# Nanobody design against a Nocardia nuclear transport factor 2 family protein

The target is a nuclear transport factor 2 family protein from Nocardia cyriacigeorgica.

Target sequence: MASRSSTASFSPDVADTVRLDYTSLNGGEPVTVTPAQIVAAWRETLGGFDATQHLLGNHLVTVDGDRAVCTASFQATHRKSDAVGACLWTLGGTYRFDLVRAGGAWQISGVVMTATWGDGNRALLP

Starting nanobody, numbered sequentially along the chain: QVKLEESGGGLVQAGGSLRLSCAASGRTDDINFMGWFRQTPGKERELVAAIFFRTGRTHYADSVKGRFTISRDNAKSTVYLQMNSLKPEDTAVYYCAAGKFAFAFSYWGPGTQVTVSS

Structure prediction before any mutation:
């Protein structure tokens, strides 16, 4: 009896603290935050839009022992239908995710976002 | 351009209180949130508290919940951190930070030292 093989699902955990480097967008300094802090900031940043779509692709993973790096391209589109002017803002670039293996599980320990282009109504950012 | 200036740091006994202030000046209409980070030597900055301007919502690190309160004076573009029941582990340089997009803290103050003695 043959059954359909399971597709492995890869959803690394997030470490207790994560180094975030979003400095390409507005300067400043990298910060270290907890997952709860990331969720809170996401809620506030995205909650003012009536739609958001954040797409990632072109994932490339390099593993070296108990560490790994994943790079991906992203395109993040934000819609606010009651805006003055155009109703879309799109930001594009790349992510780098730093991962460590602890206790047999991979955990994201760092995120670098490198914003390389933007299109649309930048004033939509809350 | 936004300039941030902290005040109110100093030396205090364990169990005591301090109130930090952060005044924002310049293009303050470009700020959607402000927060307080702290840093001990050899460690990275840790987000302690944040306030989001559109909703008024606040967020706190678990280590300070119930002891610290962040608030904002809308008329003065000033944010406060009330720190009660201070512990020696709260000793750090405290930085005010601000930005328009979360996790893109574009503006930072020079920092103020808080020292809690046992």
């Amino acid at each position: 009896m043959a059954s359909r093989s399971s597709t492995a699902s890869f959803s690394p955990d997030v470490a207790d603290t994560v180094r975030l480097d979003y400095t390409s967008l507005n300067g400043g300094e990298p910060v270290t935050v907890t997952p709860a802090q990331i969720v809170a900031a996401w809620r506030e940043t995205l909650g003012g839009f009536d739609a958001t779509q954040h797409l990632l692709g072109n994932h490339l993973v390099t593993v070296d022992g108990d560490r790994a790096v994943c790079t991906a391209s992203f395109q993040a589109t934000h819609r606010k239908s009651d805006a003055v002017g155009a109703c879309l803002w799109t930001l594009g670039g790349t992510y780098r995710f730093d991962l460590v293996r602890a206790g047999g599980a991979w955990q994201i320990s760092g995120v670098v976002m490198t914003a390389t282009w933007g299109d649309g109504n930048r004033a939509l950012l809350p | 351009q936004v300039k941030l200036e902290e005040s109110g740091g100093g030396l205090v006994q364990a169990g005591g209180s301090l109130r930090l202030s952060c005044a924002a000046s310049g293009r303050t209409d470009d700020i959607n949130f402000m927060g307080w980070f702290r840093q001990t030597p050899g460690k990275e900055r840790e987000l302690v508290a944040a306030i989001f301007f559109r909703t008024g919502r606040t967020h706190y690190a678990d280590s300070v919940k119930g002891r610290f309160t962040i608030s904002r004076d809308n008329a003065k573009s000033t944010v406060y951190l009330q720190m009660n029941s201070l512990k020696p582990e709260d000793t750090a340089v405290y930085y005010c930070a601000a930005g328009k997009f979360a996790f893109a803290f574009s503006y930072w103050g020079p920092g103020t030292q808080v020292t809690v003695s046992s």

Nothing here is measured: every structure and every outcome is a computed prediction.

## A102L+S106T

What happens when two small residues in the binder's CDR3 grow, with A102L+S106T? Predicted binding is essentially unchanged, so the starting sequence remains the working design.

Leu102 keeps alanine's backbone hydrogen bond to target Thr45 and trades contact with Ala41 for Tyr22, Trp42 and Thr45. Thr106, which has a hydroxyl like serine, still bonds to the target's Asn26 backbone. Both positions appear to tolerate more bulk, though contacts are lost as well as gained elsewhere.

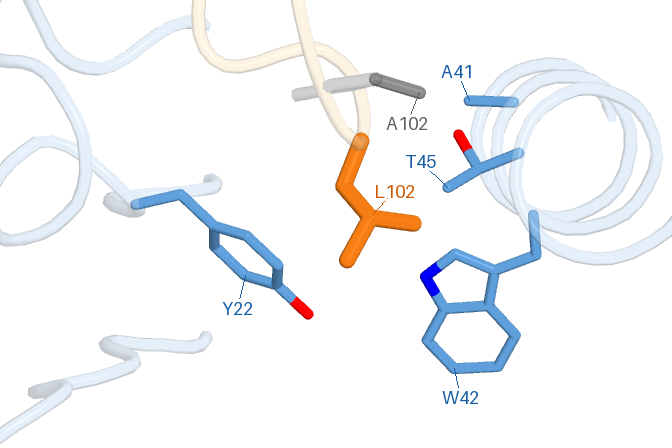
A102L beside target Tyr22, Ala41, Trp42 and Thr45, with the old side chain gray, the new one orange and target residues blue. Throughout, dashed lines are the polar contacts of just the one model drawn; some don't hold up in repeat predictions, and the text doesn't count them.

## K100Q+S106D

Suppose CDR3 loses a positive charge and gains a negative one: how does K100Q+S106D fare? It ranks far worse and is dropped.

In the working design, Lys100 lies against target Leu125 and Ser106 bonds to the Asn26 backbone. The mutant cannot be placed reliably on the target, so there are no new contacts to compare. Aspartate lacks serine's hydrogen bond donor, which may matter, but either mutation could be responsible.

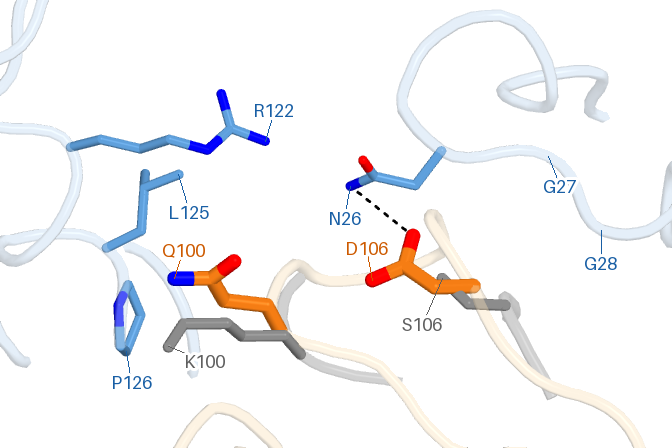
K100Q+S106D with target Asn26, Gly27, Gly28, Arg122, Leu125 and Pro126.

## D30S+F103L

What follows from D30S+F103L, which removes a charge from CDR1 and an aromatic ring from CDR3? The modelled interface improves, and this becomes the working design.

Binder position 30 makes no steady contact before or after. Leu103 retains phenylalanine's hydrophobic partners, target Leu20, Val33, Ile38 and Ala41, and exchanges Tyr22 for Gln37. Binder Ala104 now meets that tyrosine, and binder Arg54 gains a salt bridge to target Glu44. Leucine plausibly fits this nonpolar patch more comfortably, although its effect is not isolated from D30S.

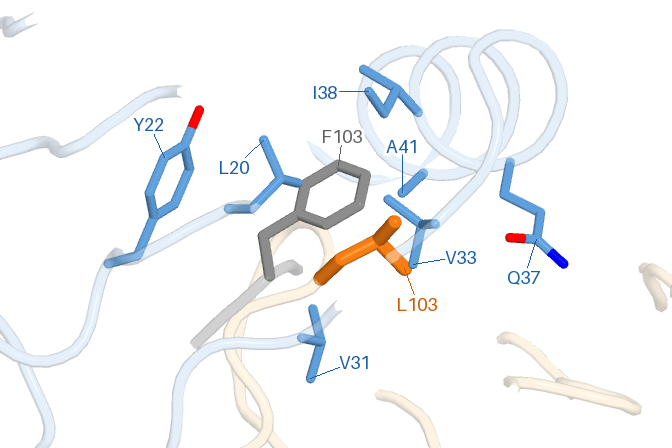
F103L among target Leu20, Tyr22, Val33, Gln37, Ile38 and Ala41.

## L103G+F105Y

And if that side chain goes altogether while a nearby ring gains a hydroxyl, in L103G+F105Y? Predicted binding is greatly reduced, and the working design stands.

Gly103 only grazes target Leu20 and Tyr22, giving up leucine's hydrophobic packing. Tyr105, like the phenylalanine before it, merely skims the target loop from Gly27 to Glu29. Binder Asn32 also loses its hydrogen bond to target Pro126. The vacated nonpolar patch seems the likeliest cause.

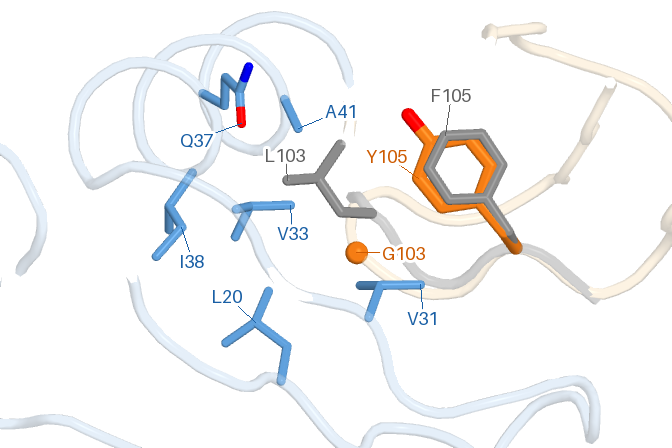
L103G+F105Y with target Leu20, Val31, Val33, Gln37, Ile38 and Ala41.

## N32S+S106F

How does N32S+S106F do, with a smaller residue in CDR1 and a larger one in CDR3? It is inferior by the score and is set aside.

Binder Asn32 and Ser106 each hydrogen bond to the target backbone, at Pro126 and Asn26 respectively. Ser32 makes no lasting contact, perhaps because it is too short, and Phe106, with no hydroxyl, only brushes target Gly28. Either missing bond could contribute.

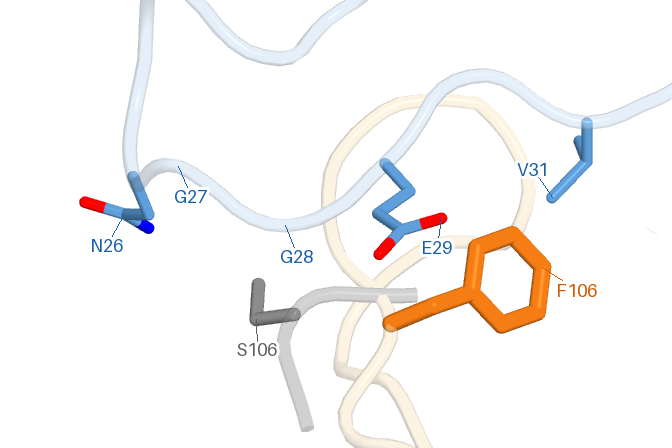
S106F near target Asn26, Gly27, Gly28, Glu29 and Val31.

## N32H+R54T

What about N32H+R54T, placing histidine in CDR1 and threonine in CDR2? The modelled interface deteriorates sharply, and neither is kept.

His32 preserves the bond to target Pro126. Thr54, however, has no steady contact, whereas arginine forms a salt bridge with target Glu44, bonds to the backbones of Glu44 and Gly47, and rests on Gly47 and Gly48. This suggests that the end of the target helix suits a long, positively charged donor.

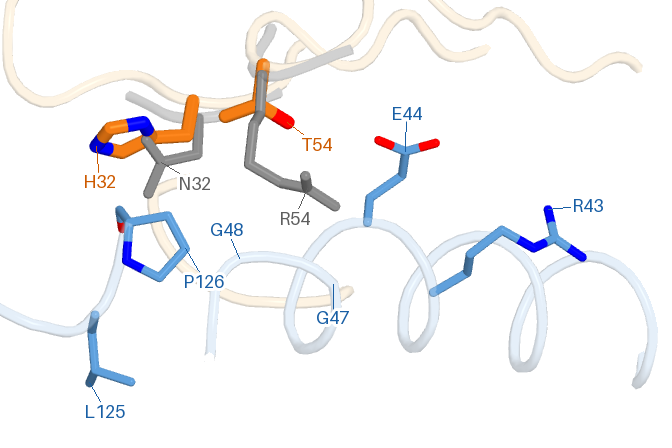
N32H+R54T with target Arg43, Glu44, Gly47, Gly48, Leu125 and Pro126.

## N32R+S106E

Do new charges in CDR1 and CDR3, N32R+S106E, help or hinder? The pair ranks worse, leaving the working design as it is.

Arg32 still touches target Pro126, and Glu106 still touches target Asn26, but both hydrogen bonds to the backbone disappear. Staying close is apparently no substitute for a polar group with suitable reach and orientation.

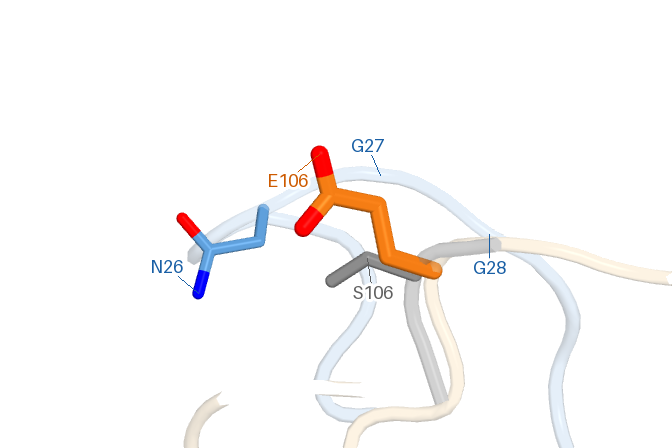
S106E beside target Asn26, Gly27 and Gly28.

## N32M+H59K

Where does N32M+H59K lead, with methionine in CDR1 and lysine in CDR2? The result is far inferior by the score and is discarded.

The working design has Asn32 bonded to target Pro126 and His59 against target Ala36 and Gln37. Methionine's side chain cannot donate such a bond, and lysine replaces a compact ring with a flexible, charged chain. The prediction settles on no dependable complex, so contacts cannot tell us which matters.

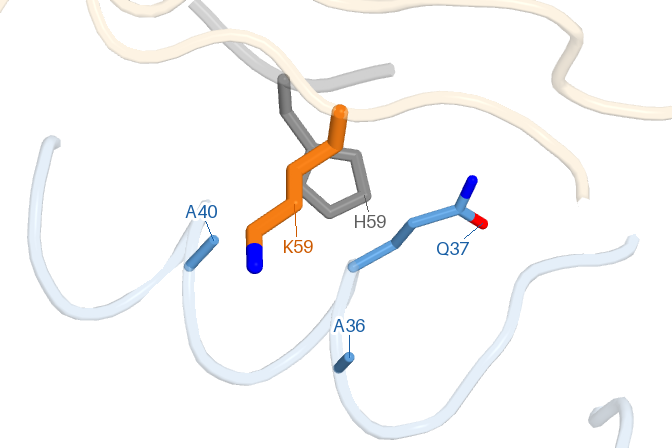
H59K with target Ala36, Gln37 and Ala40.

## N32I+H59L

What if the same two positions take branched hydrocarbons, as N32I+H59L? Predicted binding is reduced, so asparagine and histidine stay.

Ile32 contacts target Thr45 and Pro126 without asparagine's hydrogen bond. Leu59 sits against target Gln37 and Ala40 instead of Ala36 and Gln37. Hydrogen bonds also vanish between binder Leu47 and target Gln37, and between binder Arg54 and the target's Glu44 backbone. The new packing seems not to repay these polar losses.

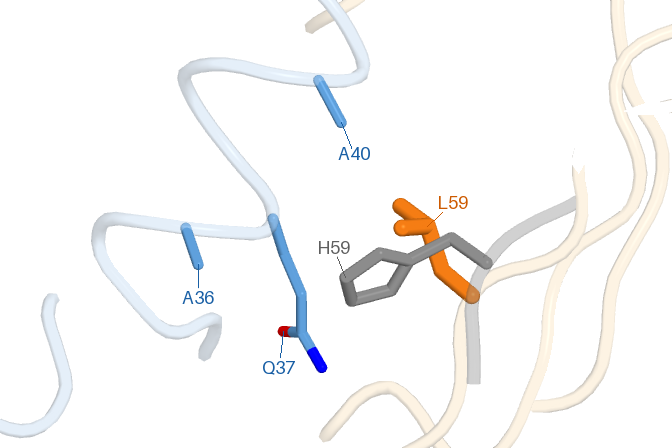
H59L beside target Ala36, Gln37 and Ala40.

## H59Y+F105W

How do larger aromatic rings in CDR2 and CDR3, H59Y+F105W, compare? The modelled interface deteriorates, and the pair is not carried forward.

Trp105 settles against target Val31, which phenylalanine scarcely reaches, but Tyr59 loses histidine's contacts with Ala36 and Gln37. Binder Leu103 also shifts from target Val33 toward Tyr22 and Trp42, while binder Ala104 loses Tyr22. A local gain may be outweighed by these other changes.

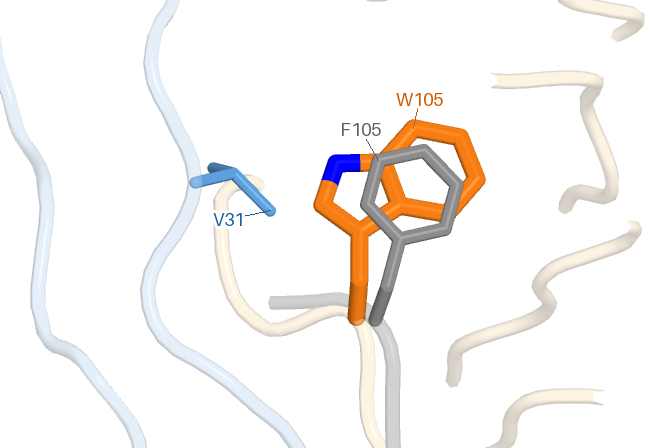
F105W next to target Val31.

## H59Y+L103H

Now pair that tyrosine with a histidine in CDR3: what does H59Y+L103H give? It ranks far worse, and the working design is retained.

No trustworthy arrangement of the two proteins emerges. Leu103 normally sits among nonpolar target residues such as Leu20, Val33 and Ile38, where burying a polar histidine would probably be costly. Since the binder's His59 is replaced too, the blame cannot be assigned cleanly.

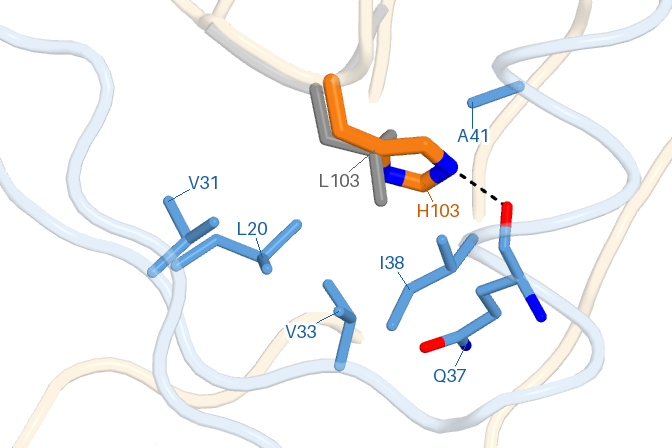
L103H among target Leu20, Val31, Val33, Gln37, Ile38 and Ala41.

## F52Y+A104S

What difference does one added hydroxyl each in CDR2 and CDR3 make, in F52Y+A104S? This variant is superior by the score and becomes the working design.

Tyr52 lies against target Ala41 and Glu44, just as phenylalanine does. Ser104 replaces alanine's packing against target Tyr22 with light touches on Tyr22, Asn26 and Gly27, and binder Ala102 regains contact with target Ala41. These modest shifts do not clearly explain the gain.

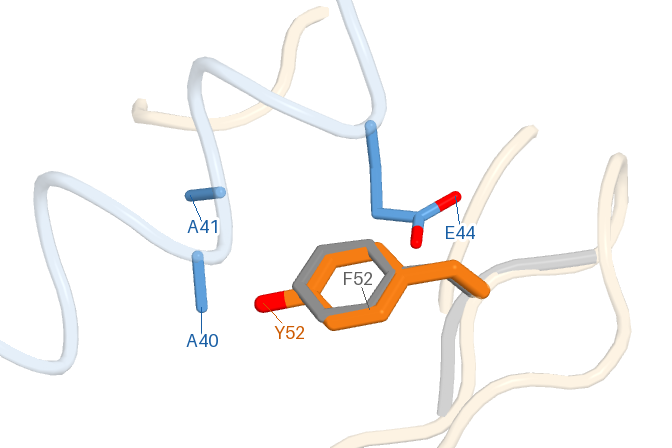
F52Y beside target Ala40, Ala41 and Glu44.

## D29F+S104N

What comes of D29F+S104N, which puts a ring in CDR1 and an amide in CDR3? Predicted binding is improved, and both mutations join the working design.

Binder position 29 has no stable contact in either form. Asn104 goes beyond serine's light touches, resting against target Tyr22 and hydrogen bonding to the backbones of Asn26 and Gly27. An amide that reaches this loop's backbone is a plausible explanation, though an indirect effect of D29F remains possible.

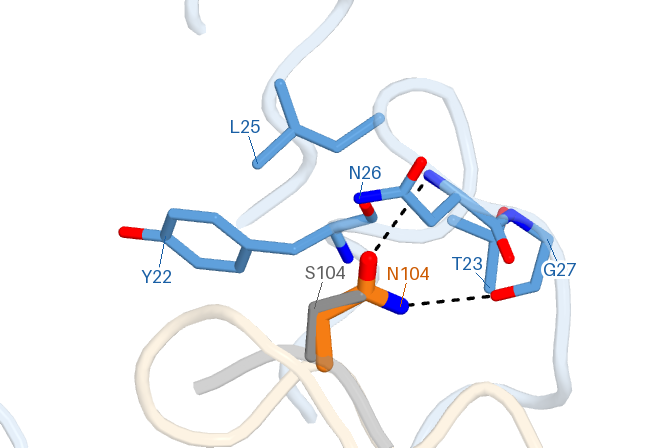
S104N with target Tyr22, Thr23, Leu25, Asn26 and Gly27.

## R54S+S106G

How does the design respond to smaller residues in CDR2 and CDR3, R54S+S106G? Its modelled interface deteriorates markedly, so the pair is rejected.

Ser54 hardly reaches target Glu44, losing arginine's salt bridge and backbone hydrogen bond. Gly106 stays near the target loop but forfeits serine's bond to Asn26. Both losses echo earlier trials, supporting the inference that these polar links matter without separating their effects.

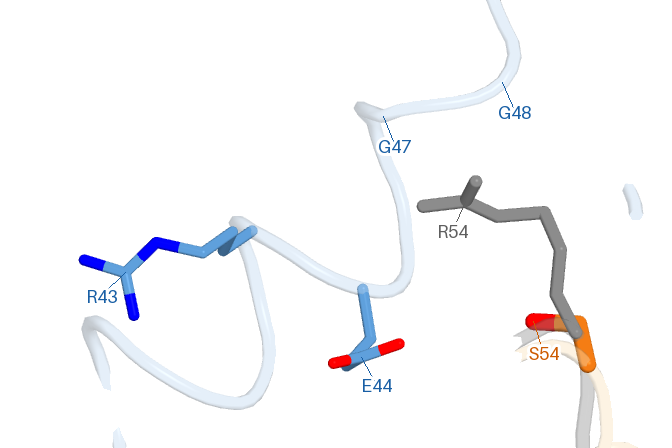
R54S near target Arg43, Glu44, Gly47 and Gly48.

## F101V+S106T

What do two beta-branched residues in CDR3, F101V+S106T, bring? The variant ranks about the same, and the working design stays.

Val101 keeps target Leu25 but loses phenylalanine's contacts with Asn26 and Leu125. Thr106 again preserves the bond to the Asn26 backbone, and binder Phe105 gains a main-chain hydrogen bond with target Glu29. The ring at 101 appears dispensable, at least in this pairing.

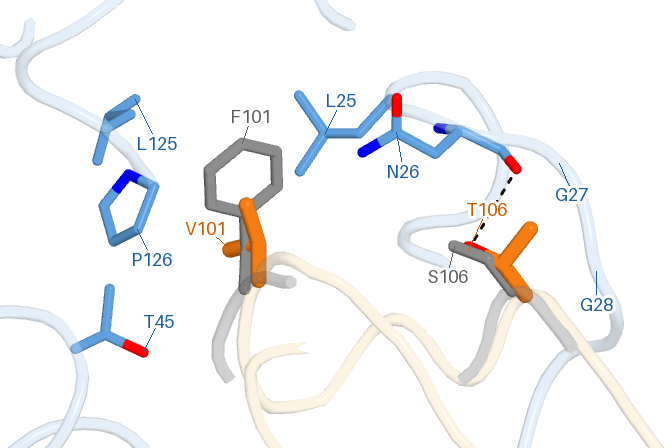
F101V+S106T with target Leu25, Asn26, Gly27, Gly28, Thr45, Leu125 and Pro126.

## L103P+N104T

And what of proline and threonine side by side in CDR3, L103P+N104T? Predicted binding is strongly reduced, and neither is adopted.

Pro103 keeps target Leu20 and meets Tyr22 and Trp42, but abandons Val33, Ile38 and Ala41. Thr104 still touches target Tyr22 and bonds to Asn26, yet loses the bond to Gly27. The salt bridge from framework Arg45 to target Glu29 also goes. Proline's constrained backbone may reshape the loop, though threonine could share responsibility.

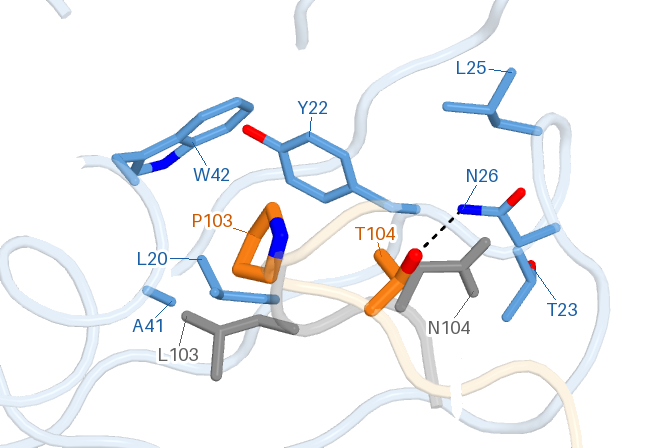
L103P+N104T with target Leu20, Tyr22, Asn26, Ala41 and Trp42.

## The resulting design and what the target favors

The best design carries D30S+F103L, F52Y and D29F, with position 104 taken from alanine through serine to asparagine. It ranks far better than the start, and its interface is predicted with confidence.

Final sequence: QVKLEESGGGLVQAGGSLRLSCAASGRTFSINFMGWFRQTPGKERELVAAIYFRTGRTHYADSVKGRFTISRDNAKSTVYLQMNSLKPEDTAVYYCAAGKFALNFSYWGPGTQVTVSS

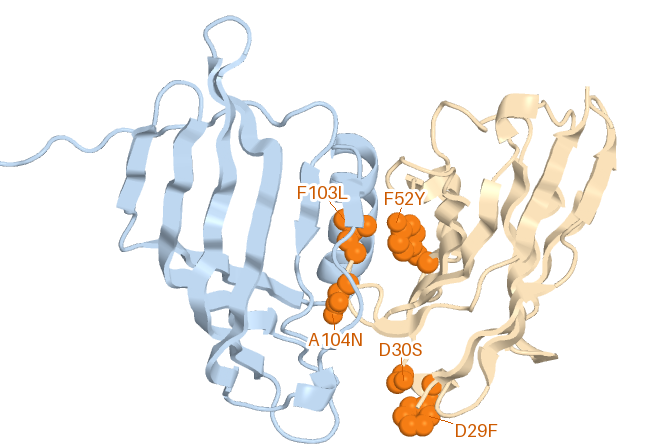
The whole final complex, with the target pale blue, the binder pale orange and side chains that differ from the start as orange spheres.

What, then, does this target want? Because mutations come in pairs, each preference is an inference. In CDR3, the predictions favor a medium hydrophobic residue, leucine, at 103, facing target Leu20, Val33, Ile38 and Ala41. They also favor asparagine at 104 and serine or threonine at 106, bonding to the target backbone around Asn26. Positions 101 and 102 seem to allow other nonpolar residues.

In CDR2, the predictions favor arginine at 54 and an aromatic ring at 52, both engaging target Glu44, and histidine at 59 against the same helix. In CDR1 they favor keeping Asn32 for its bond to target Pro126. The binder's framework Phe37, Leu47 and Trp108 add packing around target Val31 and Val33, but go untested.

The predictions argue against glycine, proline or histidine at 103, short side chains at 54, losing the hydroxyl at 106, and trading backbone hydrogen bonds for extra bulk or charge.